A nanobody on ribosomal protein L29: reading an interface one side chain at a time

The surface covered here is mostly helix, and much of it is built from small residues. Alanines recur along it, so the backbone lies close to the surface and shallow hollows open between the larger side chains. A loop near the start of the chain adds a greasy residue, a proline and an acidic residue, while methionine, glutamine and lysine side chains frame the far side. The target is 50S ribosomal protein L29 from Caudoviricetes, the tailed bacteriophages, and the chain used may be one domain of it. The binder is a nanobody, a single antibody domain that reaches its target mainly through three loops, CDR1 to CDR3. Every structure and every outcome below is computed; none has been measured in a laboratory.

Target sequence: MTAKKKPITDPALASWDALNAAVMQMDEKQAQALLKKELAGRKRTMFVKRIHSRINKLRADRERAELEEQIK

Starting nanobody: QVQLQESGGGLVQAGGSLRLSCAASGSNFSNSLVGWYRQAPGKQRELVAVIFRKNAYLADSVKGRFTISRDNAKNTVYLQMDSLRPEDTAVYYCNASDLGPLSDVYWGQGTQVTVSS

A model of the two together, with the target as the first chain:
Amino acid sequence: MTAKKKPITDPALASWDALNAAVMQMDEKQAQALLKKELAGRKRTMFVKRIHSRINKLRADRERAELEEQIK
Amino acid sequence: QVQLQESGGGLVQAGGSLRLSCAASGSNFSNSLVGWYRQAPGKQRELVAVIFRKNAYLADSVKGRFTISRDNAKNTVYLQMDSLRPEDTAVYYCNASDLGPLSDVYWGQGTQVTVSS
């Protein structure tokens, strides 16, 4: 089954290099929103994996910071 | 109601320079992801440049000739276009994304750039 997708309008999703430049400047919520946009659109494997990898890094950093606060 | 206004287009000879502006009205877009696109007659719209916070991207076809920058005090993003070629002739559009889960992408109306040989 093939489904046609709407044109990519978000600049962060318009090319691989644009994605890489943008995602390194996003916070966790922004990256999660971008992932939802890709999954609602083209669902390109490399784009999904890249955004998810950034989300994982940001989540791990936040959890580490939360633990460090509990230590004092 | 956020609106984007492009300006700075025009007619220029090959080798010349133009600076395009993308100004937002009605709200601050300093944390928005901003892209410049262009569309030549009979071709699909293509991404030219992106700026988000400290990072920028330029398409291979314009690297070394175009620069993208942001002036947050003026709520404006610039596309500096140097060493222009006839193949850069197109309507240039900016758009912006606030990167929220429900946010849309905002488009400007476009500005014509014509590069004569």

Numbering runs sequentially along each chain, not by an antibody scheme. In the starting model, CDR2 lies along the target's A18 to M26 stretch: the binder's F52 sits among A22, Q25 and M26, and K54 uses its own backbone to hydrogen-bond Q25. CDR3 reaches toward T9, D10, P11 and K37, with L99 against M26 and Q30. L33 in CDR1 and the framework residues Y37, L47 and W107 fill in around T9 to A14. This design is the first incumbent, and each candidate is compared with the incumbent of its moment.

The first candidate carries the swap R53D in CDR2. R53 lies along the target's Q25, and its side chain hydrogen-bonds that residue's backbone. The candidate scores far below the incumbent, which stays. The model finds no placement for it that can be trusted, so there are no new contacts to read. A likely reason is that aspartate is shorter and negatively charged, and so a poor stand-in for a long, positive arginine.

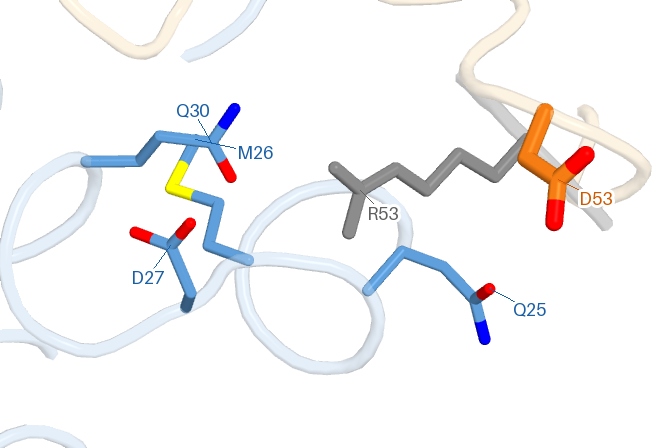
R53D, with the old side chain in gray, the new one in orange and target residues Q25, M26, D27 and Q30 in blue; the variant is laid onto the earlier design's pose. Dashes in these pictures mark polar contacts in a single prediction; some don't hold up in repeat predictions, and the text doesn't count them.

Next comes F52I, also in CDR2. F52 fits its ring against the target's A22, Q25 and M26. Predicted affinity is much lower with isoleucine, and the incumbent is kept. The modelled complex does not settle reliably. Isoleucine is greasy but has no aromatic ring, which may be what this spot misses.

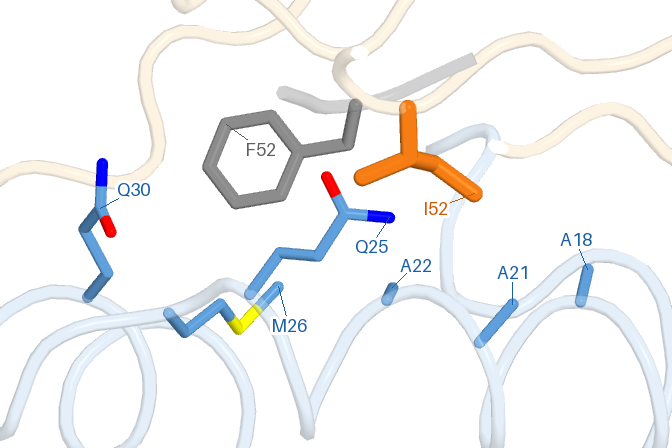
F52I, with target residues A18, A21, A22, Q25, M26 and Q30.

The swap L99V moves to CDR3, where L99 rests against the target's M26 and Q30. This candidate is expected to be a far weaker binder, and the incumbent remains. Its pose is too uncertain to interpret. Valine is just as nonpolar as leucine but shorter, so lost reach is the plausible explanation.

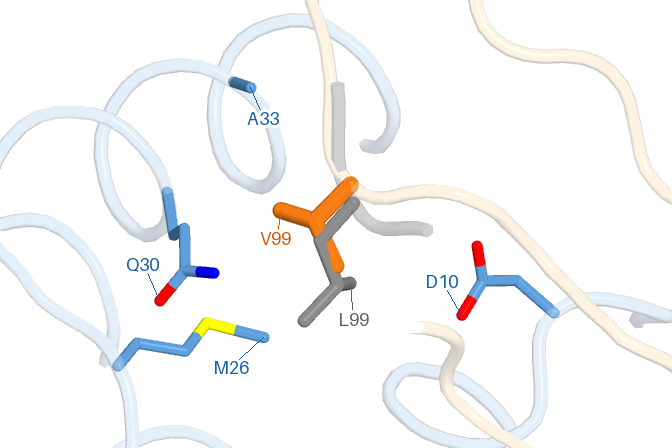
L99V, with target residues D10, M26, Q30 and A33.

F52Y returns to the position facing A22, Q25 and M26, keeping the ring and adding a hydroxyl group. It is a much poorer predicted binder, so the incumbent does not change. Once more the model offers no dependable arrangement. Since the ring is still there, the likely problem is the added polar group in a place that suits a purely nonpolar one.

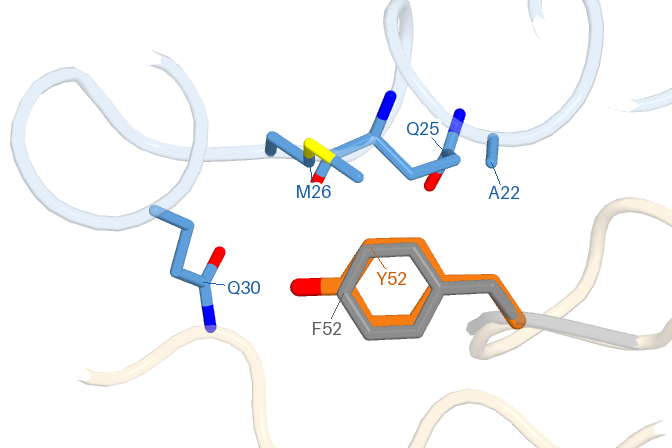
F52Y, with target residues A22, Q25, M26 and Q30; the variant is laid onto the earlier design's pose.

In CDR1, the swap is L33W. L33 nestles against the target's P11 and A12. The candidate scores far below the incumbent, which holds its place. No trustworthy pose emerges. Tryptophan is much bulkier than leucine, and there may not be room for it here.

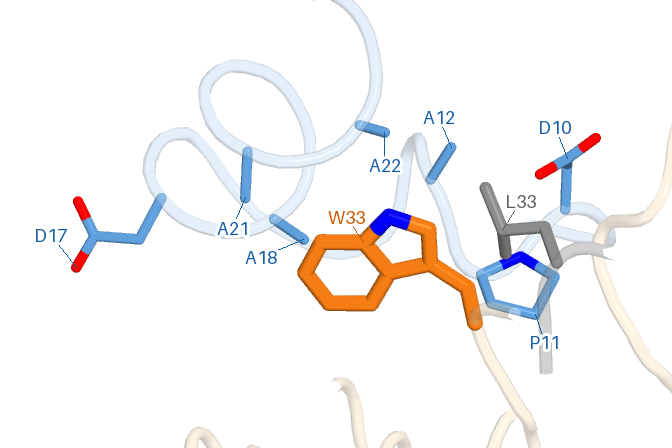
L33W, with target residues D10, P11, A12, D17, A18, A21 and A22.

Y57H changes the end of CDR2. Y57 hydrogen-bonds the target's S15 and lies against D17 and A18. Predicted affinity is about level with the incumbent's, and the incumbent is retained. Histidine keeps the contact with D17 and A18 but loses the bond to S15. Elsewhere, V50 now touches A18 and N55 hydrogen-bonds Q25, gains that may offset the loss.

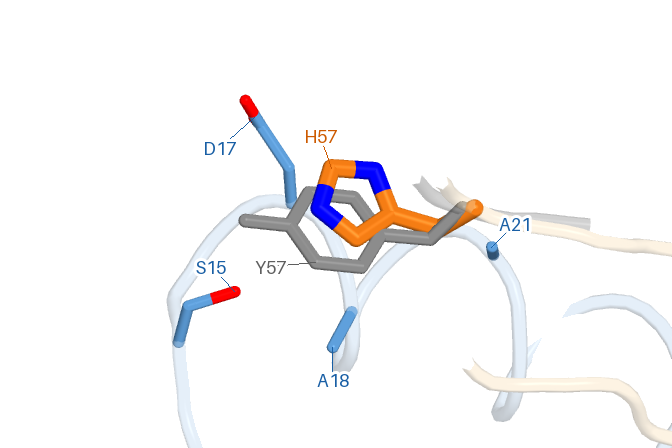
Y57H, with target residues S15, D17, A18 and A21.

F52D places a charged residue where the phenylalanine meets A22, Q25 and M26. It is expected to be a far weaker binder, leaving the incumbent as it was. The model cannot place the complex with any assurance. A small, negatively charged side chain is a poor replacement for a nonpolar ring, which probably accounts for the drop.

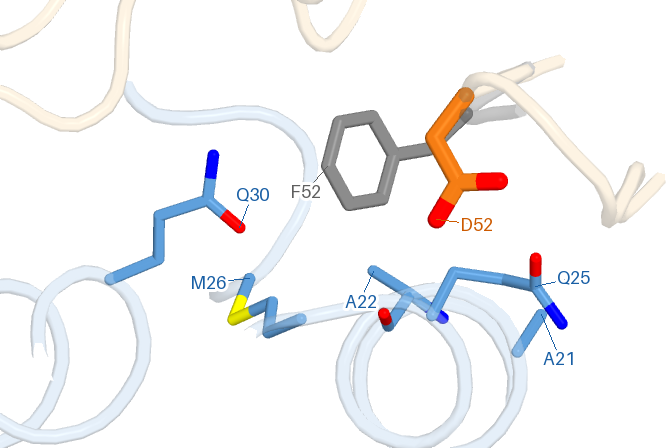
F52D, with target residues A21, A22, Q25, M26 and Q30; the variant is laid onto the earlier design's pose.

With A56F, the swap falls in CDR2 at a residue that only grazes the target's A21. The candidate scores above the incumbent and replaces it, so F56 is carried forward. The contacts do not explain this: the large phenylalanine also does no more than brush A21, and no other contact is seen to change.

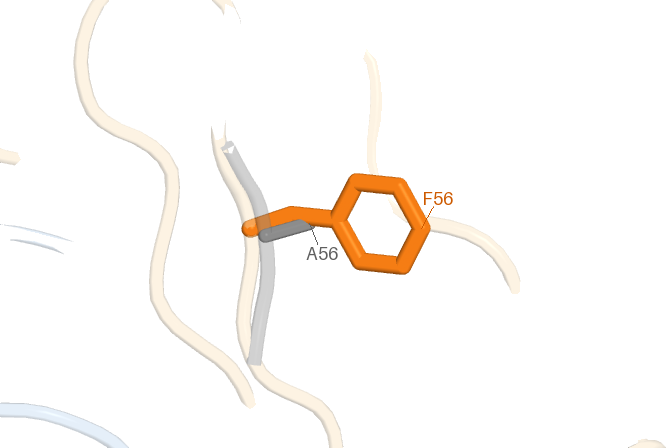
A56F; no target residue is close enough to be drawn.

S97V turns to CDR3, where the small polar S97 hydrogen-bonds the target's D10 and K37. Predicted affinity is much lower than for the incumbent with F56, which stays in place. The pose is not reliable enough to list contacts. Valine is close to serine in size but cannot hydrogen-bond through its side chain, and that is the likely cost beside two charged residues.

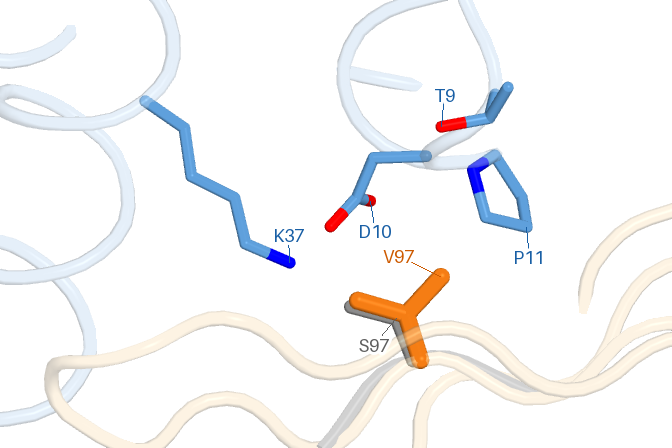
S97V, with target residues T9, D10, P11 and K37; the variant is laid onto the earlier design's pose.

Y57L revisits the end of CDR2. In the current incumbent, Y57 lies against the target's D17 and A18. The leucine version is a poorer predicted binder, though the complex still forms in the model, and the incumbent is kept. L57 touches the same two residues, so the contact list alone does not show the loss. Leucine lacks both the ring and the polar character that tyrosine and histidine share, which may matter beside D17.

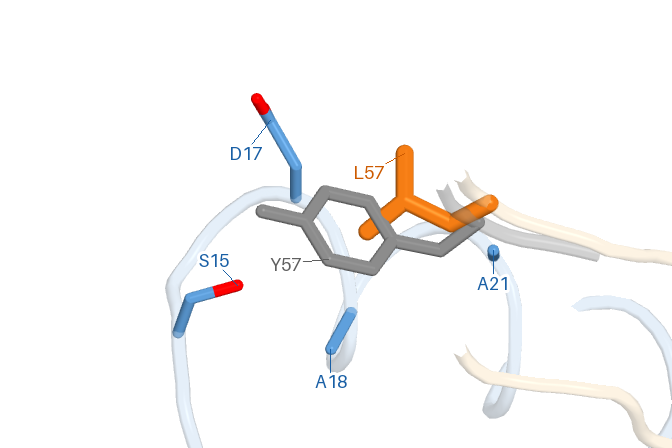
Y57L, with target residues S15, D17, A18 and A21.

D104N removes a negative charge in CDR3, from a residue with no lasting contact with the target. This candidate is expected to be a stronger binder and becomes the incumbent, now carrying F56 and N104. N104 makes no lasting contact either, and S97 loses its hydrogen bond to K37 while keeping the one to D10. Nothing in the contacts accounts for the gain.

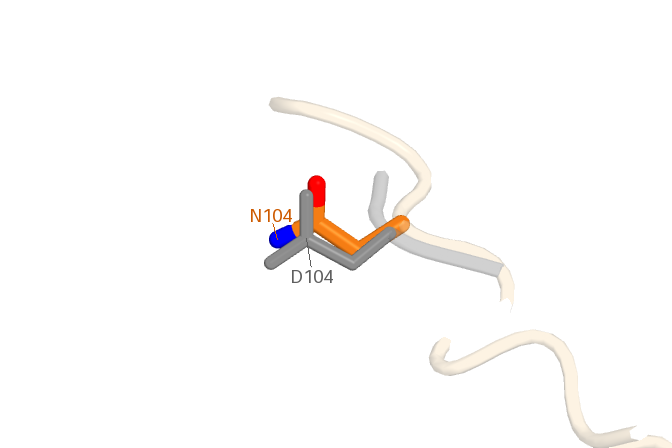
D104N; no target residue is close enough to be drawn.

The swap N95L is in CDR3 as well. The side chain of N95 hydrogen-bonds the backbone of the target's T9 and also touches P11. Predicted affinity is higher, and the candidate becomes the incumbent, with L95 joining F56 and N104. L95 now rests on I8, as do Y37 and W107, and L47 reaches P11; V105 and W107 give up their contact with T9. Trading a polar side chain for a nonpolar one probably suits the greasy I8.

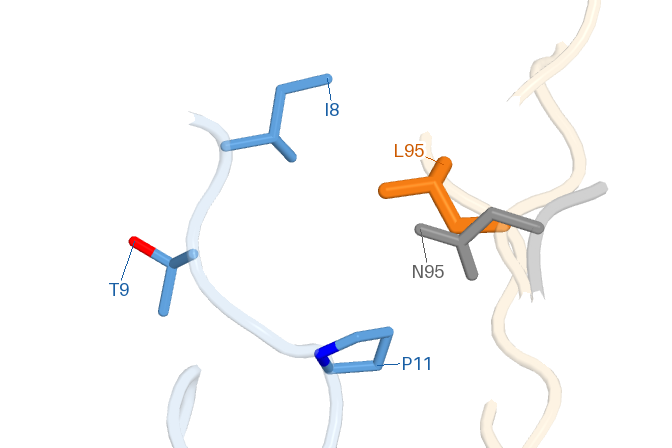
N95L, with target residues I8, T9 and P11.

S103T adds one methyl group in CDR3. S103 lies against the target's K37 and hydrogen-bonds it through its own backbone. The candidate is on a par with the incumbent, which is retained. T103 keeps both interactions and also touches A33. Threonine is only slightly larger than serine, and the backbone bond does not depend on the side chain, so a small effect is reasonable.

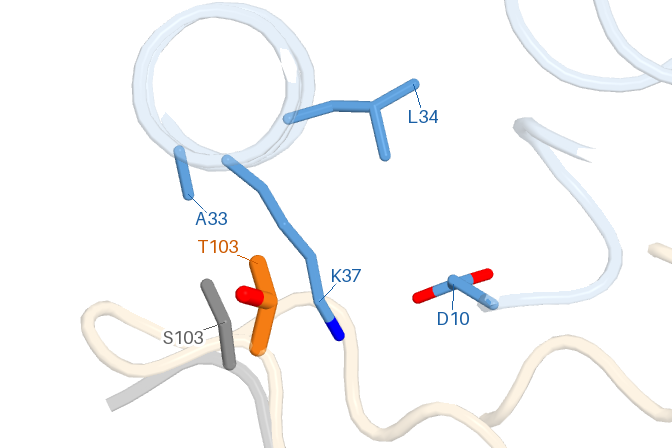
S103T, with target residues D10, A33, L34 and K37.

N55D, in CDR2, exchanges an amide for an acid of almost the same size. The side chain of N55 hydrogen-bonds the backbone of the target's A21 and lies against A21 and Q25. The candidate scores below the incumbent, which remains. D55 still touches both residues and bonds to Q25, but the bond to the A21 backbone is gone. The negative charge in place of a neutral amide is the likely cause.

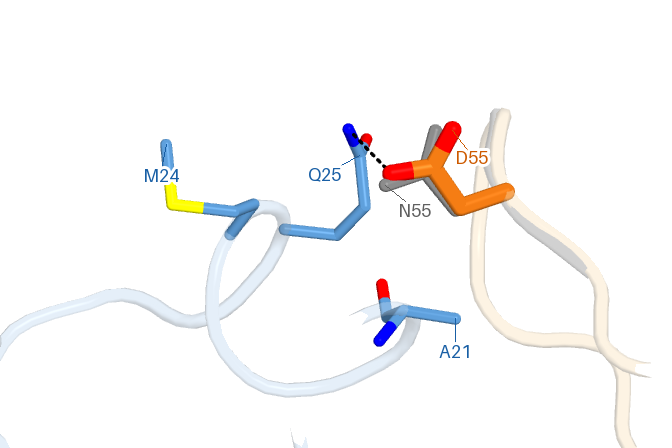
N55D, with target residues A21, M24 and Q25.

L99A trims the CDR3 leucine that meets the target's M26 and Q30. It is a far poorer predicted binder, and the incumbent stands. The computed complex has no pose worth reading. Alanine is smaller still than valine, so too little nonpolar bulk explains both swaps at this position.

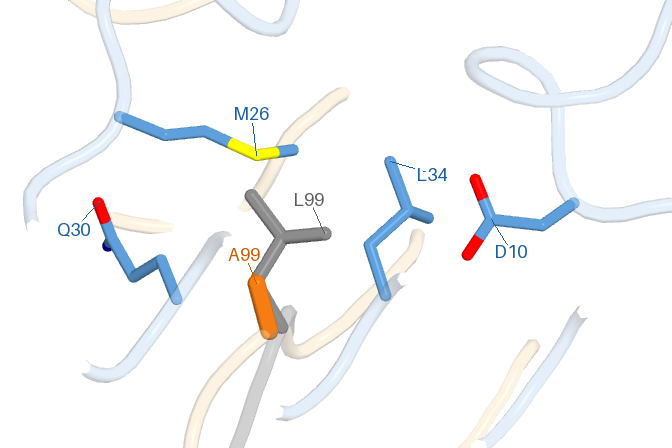
L99A, with target residues D10, M26, Q30 and L34.

S97I acts on the serine that, in this incumbent, hydrogen-bonds the target's D10. Predicted affinity falls a long way, and the incumbent is unchanged. The binder now sits differently on the target, and I97 has no lasting contact. Isoleucine, like valine, cannot replace the serine's hydrogen bond, which may be why the original arrangement is lost.

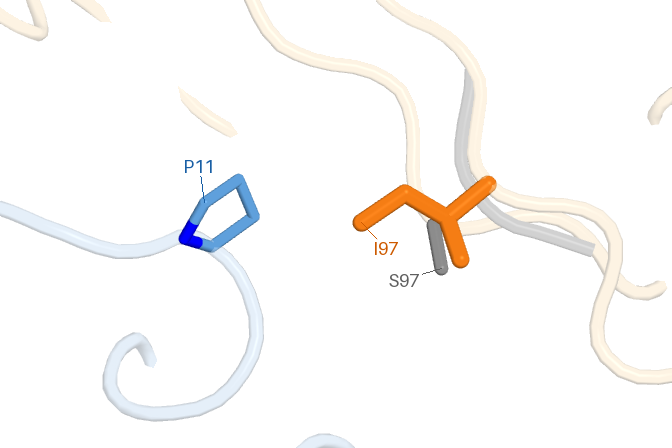
S97I, with target residue P11; the old binder is laid onto the new pose.

F52T puts a small, partly polar residue at the site by A22, Q25 and M26. It is expected to be a much weaker binder, so the incumbent keeps its place. The model again gives no firm pose. Threonine has neither the ring nor the fully nonpolar character of phenylalanine, the pair of features that no swap at this position has kept.

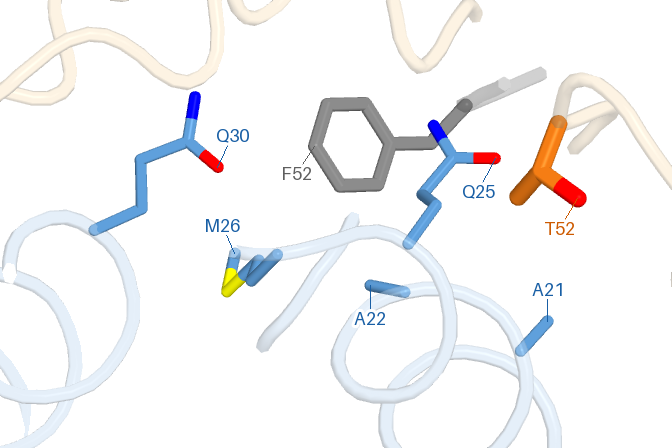
F52T, with target residues A21, A22, Q25, M26 and Q30.

The overall best is therefore the incumbent that carries A56F, D104N and N95L. Its predicted affinity is far higher than that of the starting design, though its modelled interface deserves only moderate confidence.

Final nanobody: QVQLQESGGGLVQAGGSLRLSCAASGSNFSNSLVGWYRQAPGKQRELVAVIFRKNFYLADSVKGRFTISRDNAKNTVYLQMDSLRPEDTAVYYCLASDLGPLSNVYWGQGTQVTVSS

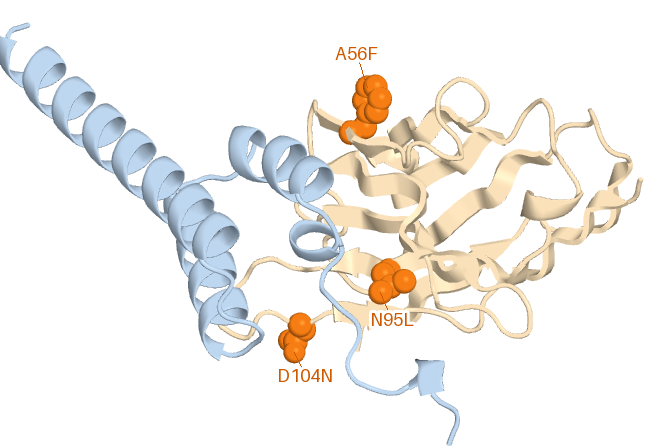
The whole final complex, with the target in pale blue, the binder in pale orange and the side chains that differ from the start as orange spheres.

What this target wants from a binder, as far as the predictions favor anything, is a firm nonpolar core with well-placed polar contacts around it. Position 52 carries much of the weight: beside A22, Q25 and M26 they favor phenylalanine, and isoleucine, tyrosine, threonine and aspartate all fall far short. Position 99 needs leucine's bulk against M26 and Q30, since valine and alanine are both too small. Position 33, by P11 and A12, favors leucine over a bulky tryptophan. Position 95 favors a nonpolar side chain that can meet I8.

The polar positions are just as particular. Position 97 needs a small side chain that can hydrogen-bond D10, not a greasy branched one. Position 53 favors a long, positive arginine on Q25 and should not be made acidic. Position 55 favors a neutral amide that can bond to the backbone of A21. Position 57 accepts tyrosine or histidine beside D17 and A18, and leucine less well. Position 103, whose backbone bonds to K37, takes serine or threonine equally.

Two lessons stay open. Phenylalanine at 56 and asparagine at 104 each raise predicted affinity on their own, yet neither gains a contact that would say why, so they are better treated as observations than as rules. Y37, L47, V50, K54 and W107 also touch the target but were never varied, so their importance is inferred from the model alone.